# Design review: a minibinder against DNA polymerase III subunit chi

Target, DNA polymerase III subunit chi from an unclassified Rhodobacter: MGLIMFYQLSHSSTAQTARALLEKSRVAGWQVMVRGTDQPALEALDQALWHGPTDSFLPHGLDTQPHANLQSILLGSGAAPQEYEALMLIDGATFSTSEVARMKRMMILFDGQNEAVLNQARMQWKEVATLGQEAQFWSEASGSWALQQSRPAD

Starting binder, 94 residues: MEEEEEEEEEIEEIIERLLKNGDKDSVNLTIALVEKLFDRIYNVYLKEFGIPREVVDRKLERIRKSLSGMSLIQALVILFQYLKKLRRRRRERR

Computed backbone of the complex, before any changes:
């Protein structure tokens, strides 16, 4: 059973926040699935991650490309392959109950400036609570990332 | 550029064969390709980005450590995709 983290964005782009979290996930040794709902947005994220600092080594690939299942970081809209121990949800992507049980870490990134998106994240928070999972809610609205709410596992 | 595209097509074909066949006799070929890819990455950093040799050596060591827990075929695929990224960034800087 892993920790589920919600990240309410205000100042940072999805790509900026994803990069930082993916760097940390590499240190943890996880293969990460980044699941989105919009193919152009996934392609934009792929490009943004490729254009990071030249001293960065953050290997990733779109699930539409050859041998994508061998990447440390997989970008797509489908199911996370079995080897993937962490799941990052962007652009309103959803999770299943089996994924919550399987993942060592889930990271839900959402635009706090969009009321419908914020309401969806709040519903996902309630769903996580119903499943009895440990969760944290982070926001950058104050100018830096700060923990807003935490719940222990049941 | 045209040489790099032909090389990349060739390497892609070899990777496809290695993934399909999974043969122990392929280990030497996989190792050779991994070392070839490190050589190519080394030269992009050193000759194209103009990074001092000591810094390039440290970058490659960091990459090797990052790959150390992976199978040879996974490392090969990741290094190949990384080389293509570096070549793309080089082209965008020109």
């Amino acid at each position: 059973m892993g920790l589920i983290m919600f990240y309410q964005l205000s100042h940072s782009s999805t790509a900026q926040t994803a990069r930082a979290l993916l760097e940390k996930s590499r240190v943890a040794g996880w293969q990460v699935m980044v699941r989105g709902t919009d193919q152009p947005a996934l392609e934009a994220l792929d490009q943004a991650l490729w254009h990071g600092p030249t001293d960065s080594f953050l290997p990733h690939g779109l699930d539409t490309q050859p041998h994508a299942n061998l990447q440390s970081i997989l970008l797509g809209s489908g199911a996370a392959p079995q080897e993937y121990e962490a799941l990052m949800l962007i652009d309103g992507a959803t999770f299943s109950t089996s994924e919550v049980a399987r993942m060592k870490r889930m990271m839900i990134l959402f635009d706090g400036q969009n009321e419908a998106v914020l309401n969806q994240a709040r519903m996902q928070w309630k769903e996580v609570a119903t499943l009895g999972q440990e969760a944290q809610f982070w926001s950058e609205a104050s100018g830096s990332w700060a923990l807003q709410q935490s719940r222990p596992a049941d | 550029m045209e040489e790099e595209e032909e090389e990349e097509e060739e390497i892609e074909e070899i990777i496809e064969r290695l993934l399909k066949n999974g043969d122990k006799d392929s280990v030497n070929l996989t190792i050779a390709l991994v070392e070839k890819l490190f050589d190519r990455i080394y030269n992009v950093y050193l000759k194209e980005f103009g990074i001092p040799r000591e810094v390039v050596d440290r970058k490659l060591e960091r990459i090797r450590k990052s790959l150390s827990g992976m199978s040879l075929i996974q490392a090969l695929v990741i290094l190949f995709q990384y080389l293509k990224k570096l070549r793309r960034r080089r082209r965008e800087r020109r």

The site centres on a target loop running from H51 to P59, which presents the polar T54, D55 and S56 beside the hydrophobic F57 and P59. Target R26 and W50 contribute from helices, and a further patch includes P66, H67 and L70. The starting binder meets H67 with helix 1, the central loop with helix 3, and the surface from W50 to L70 with helix 4.

All structures and binding effects here come from computation, not measurement. Each trial edits the incumbent, the best design so far.

## 1. V77I and E92Y

On binder helix 4, V77 rests against target L70, while E92 grazes target H51. Together, V77I and E92Y likely disfavor complex formation. The variant cannot be placed reliably on the target, so no contacts show which enlarged side chain is responsible. The starting design remains the incumbent.

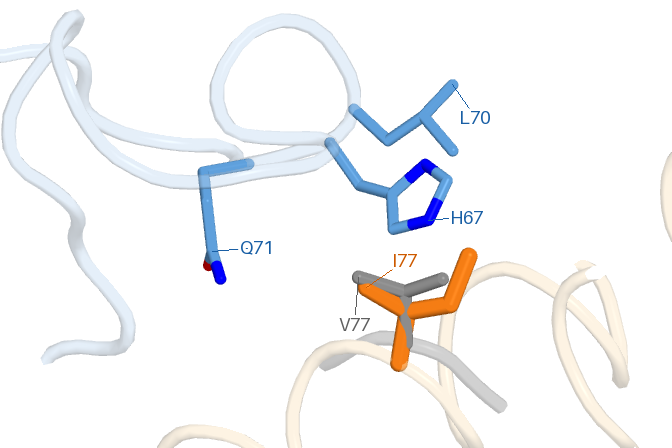
V77I beside target H67, L70 and Q71, with the old side chain gray, the new one orange and target residues blue, as in every close-up. These views use one predicted model apiece and draw its polar contacts as dashes; only those that persist from model to model count as bonds in the text.

## 2. S66G and M70Y

Binder S66, on helix 3, hydrogen-bonds to target R26 and touches F57; binder M70, in a loop, brushes target S72. With S66G and M70Y, predicted affinity falls, and both are dropped. No dependable structure of the complex emerges, leaving glycine's flexibility and tyrosine's bulk as unresolved possibilities.

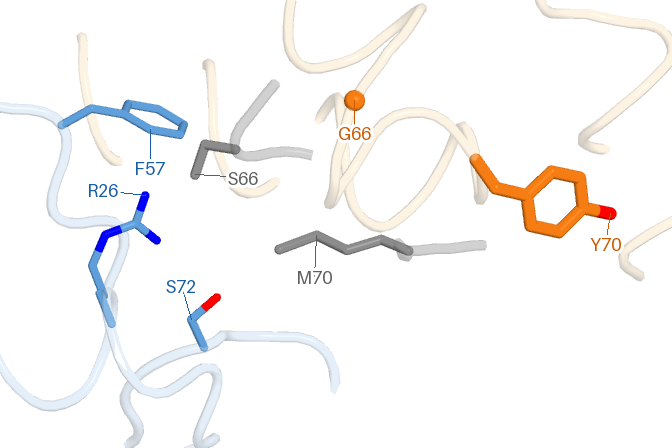
M70Y and S66G, laid onto the incumbent's pose, with target R26, F57 and S72.

## 3. E16M and E92D

Binder E16, on helix 1, hydrogen-bonds to target H67, and binder E92 lies at the edge of target H51. With E16M and E92D, modelled binding weakens, so the incumbent stands. The binding geometry is uncertain. Methionine is a poor substitute for a carboxylate as a hydrogen-bond partner, which may contribute.

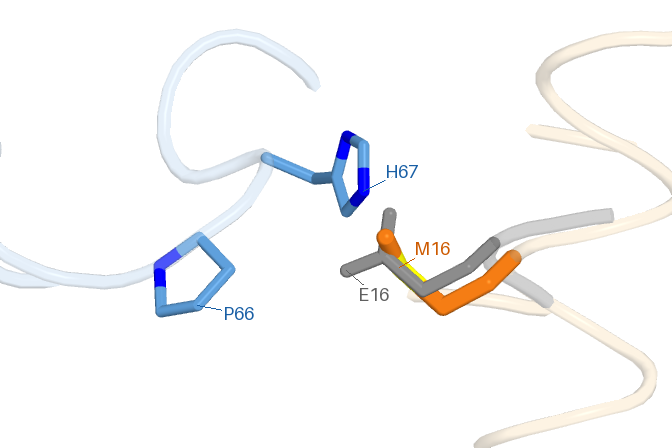
E16M with target P66 and H67.

## 4. I15Y and K59H

Binder I15, on helix 1, only skims target H67, while K59, on helix 3, lies against target D55. Combining I15Y and K59H yields a binder expected to grip less firmly than the incumbent, and neither is kept. Without a trustworthy model of this complex, the cause stays open.

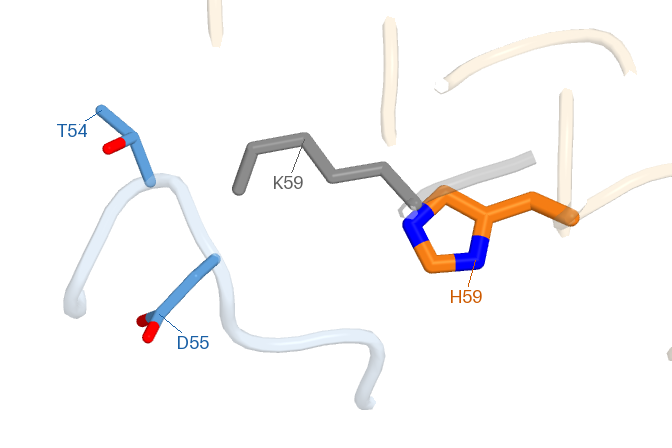
K59H, laid onto the incumbent's pose, with target T54 and D55.

## 5. E16D and L19V

Binder E16 and L19 both meet target H67 from helix 1, through a hydrogen bond and packing respectively. The binder is altered by E16D and L19V. Its predicted grip is thereby tightened, and this becomes the incumbent.

D16 keeps the hydrogen bond and V19 keeps the packing. Shorter side chains may make the same interactions with less motion to give up on binding, though the contacts alone do not explain the gain or divide it between the edits.

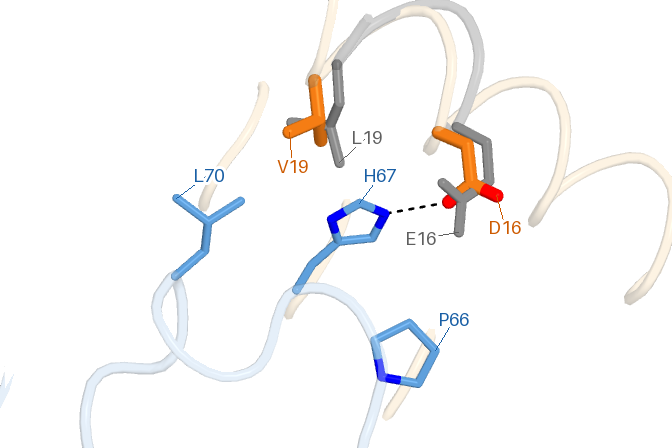
L19V and E16D with target P66, H67 and L70.

## 6. K85Y and E92I

On the incumbent's helix 4, K85 forms a salt bridge with target D46 and leans on W50; binder E92 scarcely reaches target H51. The K85Y, E92I form is predicted to grip far more tightly, and both edits carry forward.

Y85 packs against target Q47, W50 and H51 and hydrogen-bonds to H51, while I92 makes no lasting contact. A ring with a polar tip plausibly suits this aromatic patch better than a flexible charge, though K85Y is not tested alone. Elsewhere, binder M70 now touches target P59 and the binder's S66 backbone bonds to target R26, while binder Q74 and V77 stop packing against target L70.

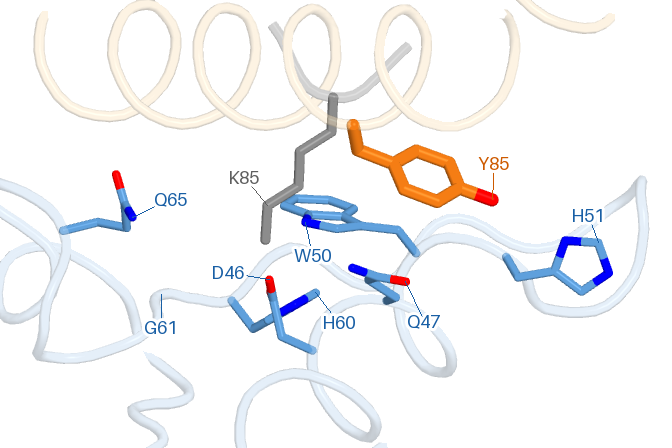
K85Y among target residues including D46, Q47, W50 and H51.

## 7. E12F and V77H

Binder E12, on helix 1, grazes target P66, and binder V77 now sits against target H67. E12F with V77H likely disfavors complex formation strongly, and the pair is discarded. The variant has no reliable placement. Either new ring could crowd the target's P66 and H67 patch.

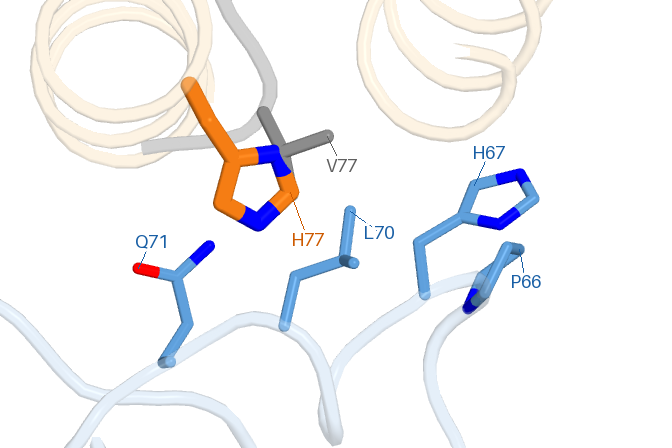
V77H, laid onto the incumbent's pose, with target P66, H67, L70 and Q71.

## 8. D16N and K84P

Binder D16 hydrogen-bonds to target H67, and K84, on binder helix 4, to target Q65. With D16N and K84P, computed affinity falls sharply, and the incumbent stays.

N16 retains its bond, but P84 has no stable contact and the binder shifts. Binder S66, M70 and I78 lose contacts with target R26, P59 and Q71 respectively. Proline lacks the backbone hydrogen that a helix needs, so a distorted helix 4 is the likelier cause.

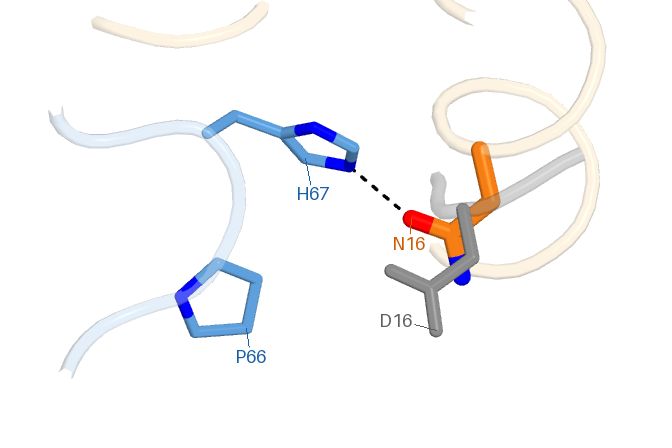
D16N with target P66 and H67.

## 9. V19L and I63W

Binder V19 contacts target H67, and I63, on binder helix 3, rests on target F57. With V19L and I63W, predicted binding weakens greatly, and neither is retained. No convincing bound arrangement emerges. Since the starting design accommodates L19, suspicion falls mainly on tryptophan, which may be too large beside F57.

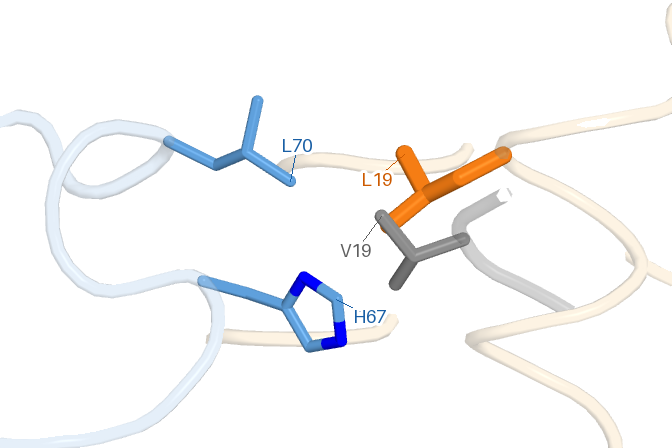
V19L with target H67 and L70.

## 10. S66H and Y82V

Binder S66 touches target F57 and bonds through its own backbone to target R26; binder Y82 lies against target W50 and F57. S66H with Y82V yields a binder modelled to grip far less firmly than the incumbent, which stays.

H66 packs against target R26 and F57 and hydrogen-bonds to S72, while V82 keeps both partners. Binder V77 and Q81 gain packing, but binder K59, M70 and I78 lose contacts with target S56, P59 and F57. Adding bulk at one position and removing it at the other may unseat the central loop.

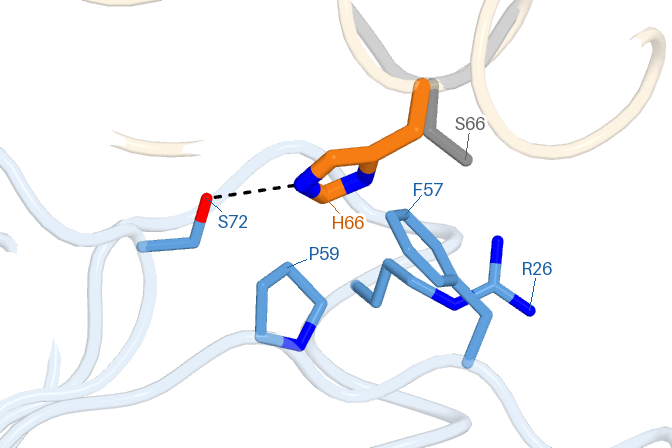
S66H with target R26, F57, P59 and S72, the old binder laid onto the new pose.

## 11. K59S and I63K

Binder K59 hydrogen-bonds to the target backbone at T54 and S56, and binder I63 meets target F57. The binder is altered by K59S and I63K. Its expected grip is thereby much loosened, and both are dropped. The pose is uncertain, but serine is probably too short to replace lysine's bonds, and a charge likely suits F57 poorly.

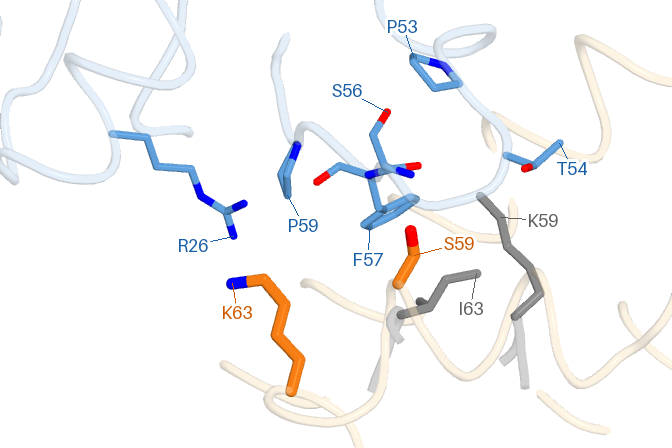
K59S and I63K, laid onto the incumbent's pose, with target residues including T54, S56 and F57.

## 12. D16Y and R62Y

Binder D16 bonds to target H67; R62, on binder helix 3, lies along target D55 and hydrogen-bonds to its backbone. The D16Y, R62Y form is predicted to grip far less tightly and is set aside.

Y16 touches H67 without the hydrogen bond. Y62 still touches D55 but bonds to target R26 instead, and binder M70 leaves target P59. The new interactions apparently fail to repay those lost.

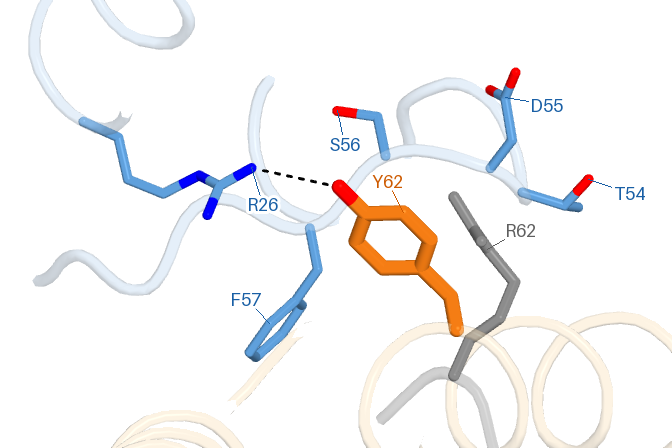
R62Y with target R26 and T54 through F57.

## 13. E12Q and R62A

Binder E12 makes only glancing contact with target P66, while binder R62 holds target D55 by packing and a bond to its backbone. E12Q with R62A likely favors complex formation, and the variant becomes the incumbent.

Q12 now packs against P66, and A62 against target D55 and S56. Binder K59 gains a bond to the backbone of target P53, and binder S66 reaches target P59. Small, helix-favoring alanine may let the loop settle closer, though Q12 may share the credit.

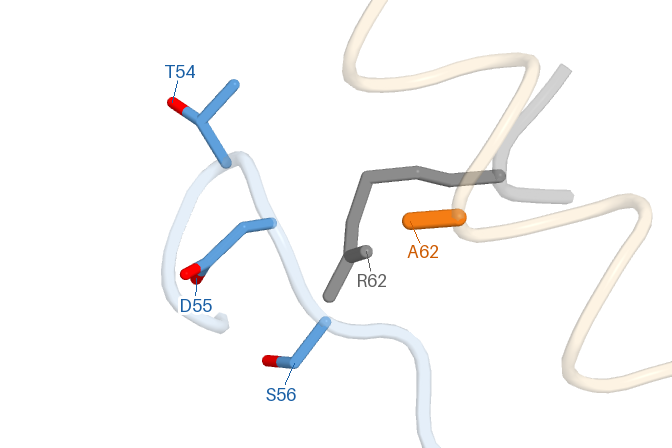
R62A with target T54, D55 and S56.

## 14. A62H and Y85I

Binder A62 sits against target D55 and S56; binder Y85 covers target Q47, W50 and H51 and hydrogen-bonds to H51. With A62H and Y85I, predicted affinity falls steeply, so the incumbent stands.

H62 adds bonds to the target backbone at D55 and F57. I85 keeps the packing partners but loses the hydrogen bond. Binder S66 and M70 both leave target P59, and S66 loses its bond to F57. Losing the tyrosine, displacing the loop, or both may outweigh the added bonds.

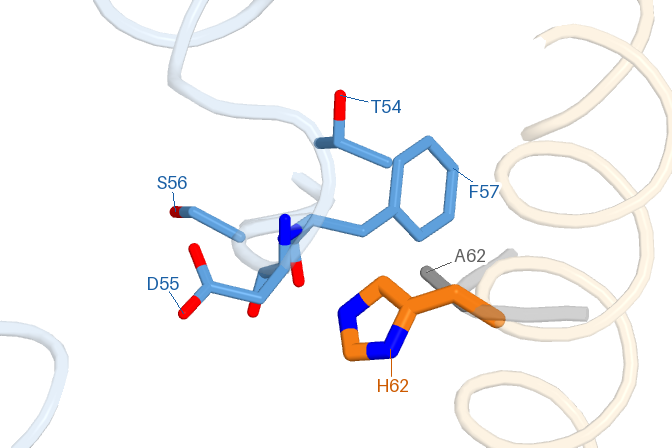
A62H with target T54, D55, S56 and F57.

## 15. R58K and R88M

On binder helix 3, R58 brushes target T54 and D55; on helix 4, R88 brushes target Q47. With R58K and R88M, modelled binding holds about steady, and the incumbent is retained. K58 packs against T54 and M88 against Q47, suggesting that extra contact at these margins is worth little.

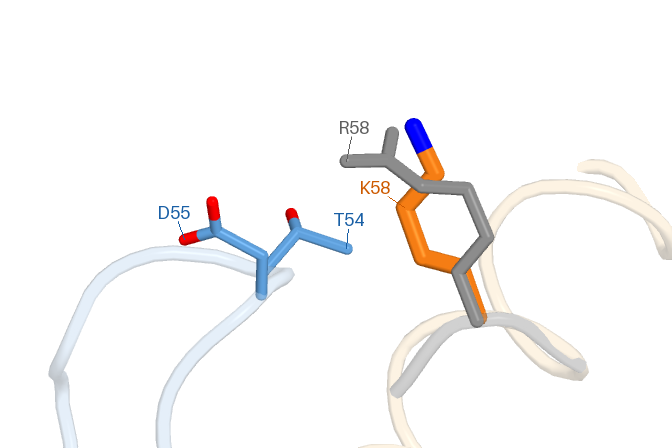
R58K with target T54 and D55.

## 16. V55I and S66G

Binder V55, on helix 3, skims target T54. Binder S66 packs against target F57 and P59, bonds to the F57 backbone, and bonds through its own backbone to target R26. V55I with S66G yields a binder expected to grip about as firmly as the incumbent, and the edits are not adopted.

I55 remains marginal, and G66 keeps only the R26 bond. That bond needs no side chain, which may explain why glycine is tolerated here.

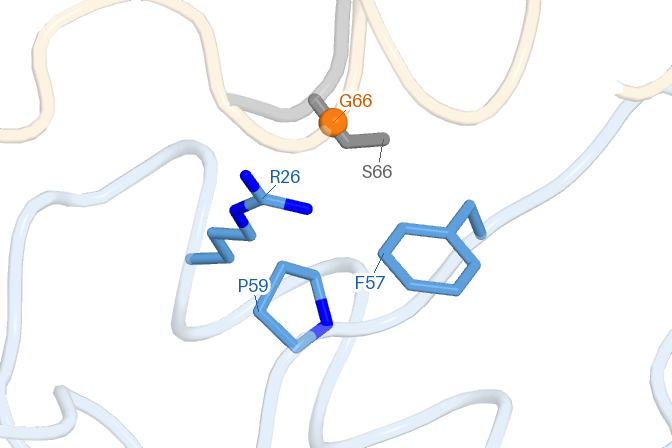
S66G with target R26, F57 and P59.

## 17. S66R and L67Q

Binder S66 engages target R26, F57 and P59, and its helix 3 neighbor L67 lightly touches the latter two. The binder is altered by S66R and L67Q. Its predicted grip is thereby greatly loosened, and neither edit is kept. No reliable complex is available to inspect. Arginine may crowd the loop or repel target R26, and glutamine may weaken hydrophobic packing.

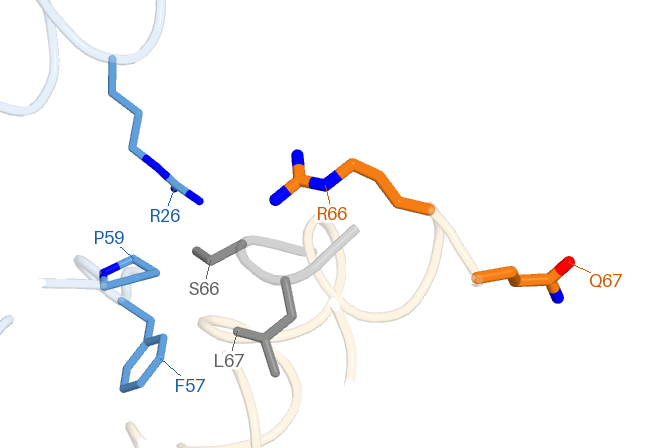
S66R and L67Q, laid onto the incumbent's pose, with target R26, F57 and P59.

## The best design

The incumbent from trial 13 is the best overall, carrying E12Q, E16D, L19V, R62A, K85Y and E92I. It is predicted to bind far better than the start, and its interface is modelled with confidence.

Final binder: MEEEEEEEEEIQEIIDRLVKNGDKDSVNLTIALVEKLFDRIYNVYLKEFGIPREVVDRKLEAIRKSLSGMSLIQALVILFQYLKYLRRRRRIRR

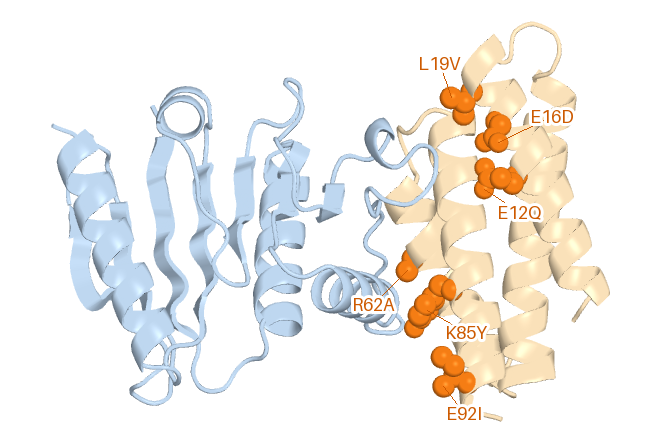
The final complex, with the target pale blue, the binder pale orange and side chains that differ from the start as orange spheres.

## What this target wants

Every trial pairs two edits, so preferences at single positions are inferences. The predictions favor a hydrophobic centre, with binder I63, M70, I78 and Y82 covering target W50, F57 and P59. Beside it they favor tyrosine at binder position 85, which both packs and hydrogen-bonds at target H51.

Along the central loop, the favored binder has a long hydrogen-bond donor, K59, reaching the target backbone, and small residues at its own positions 62 and 66: alanine at the first, serine or possibly glycine at the second. Against target H67, the predictions favor the binder's short, acidic D16 and compact V19 and V77, with binder Q12 next to target P66.

The predictions argue against bulky replacements at binder positions 62, 63, 66 and 77, a charge at 63, loss of the ring at 82 or 85, and proline in helix 4. The edits tried at peripheral binder positions 55, 58 and 88 make little difference. Added contacts do not by themselves signal better predicted binding, especially when they cost the binder its packing against target P59.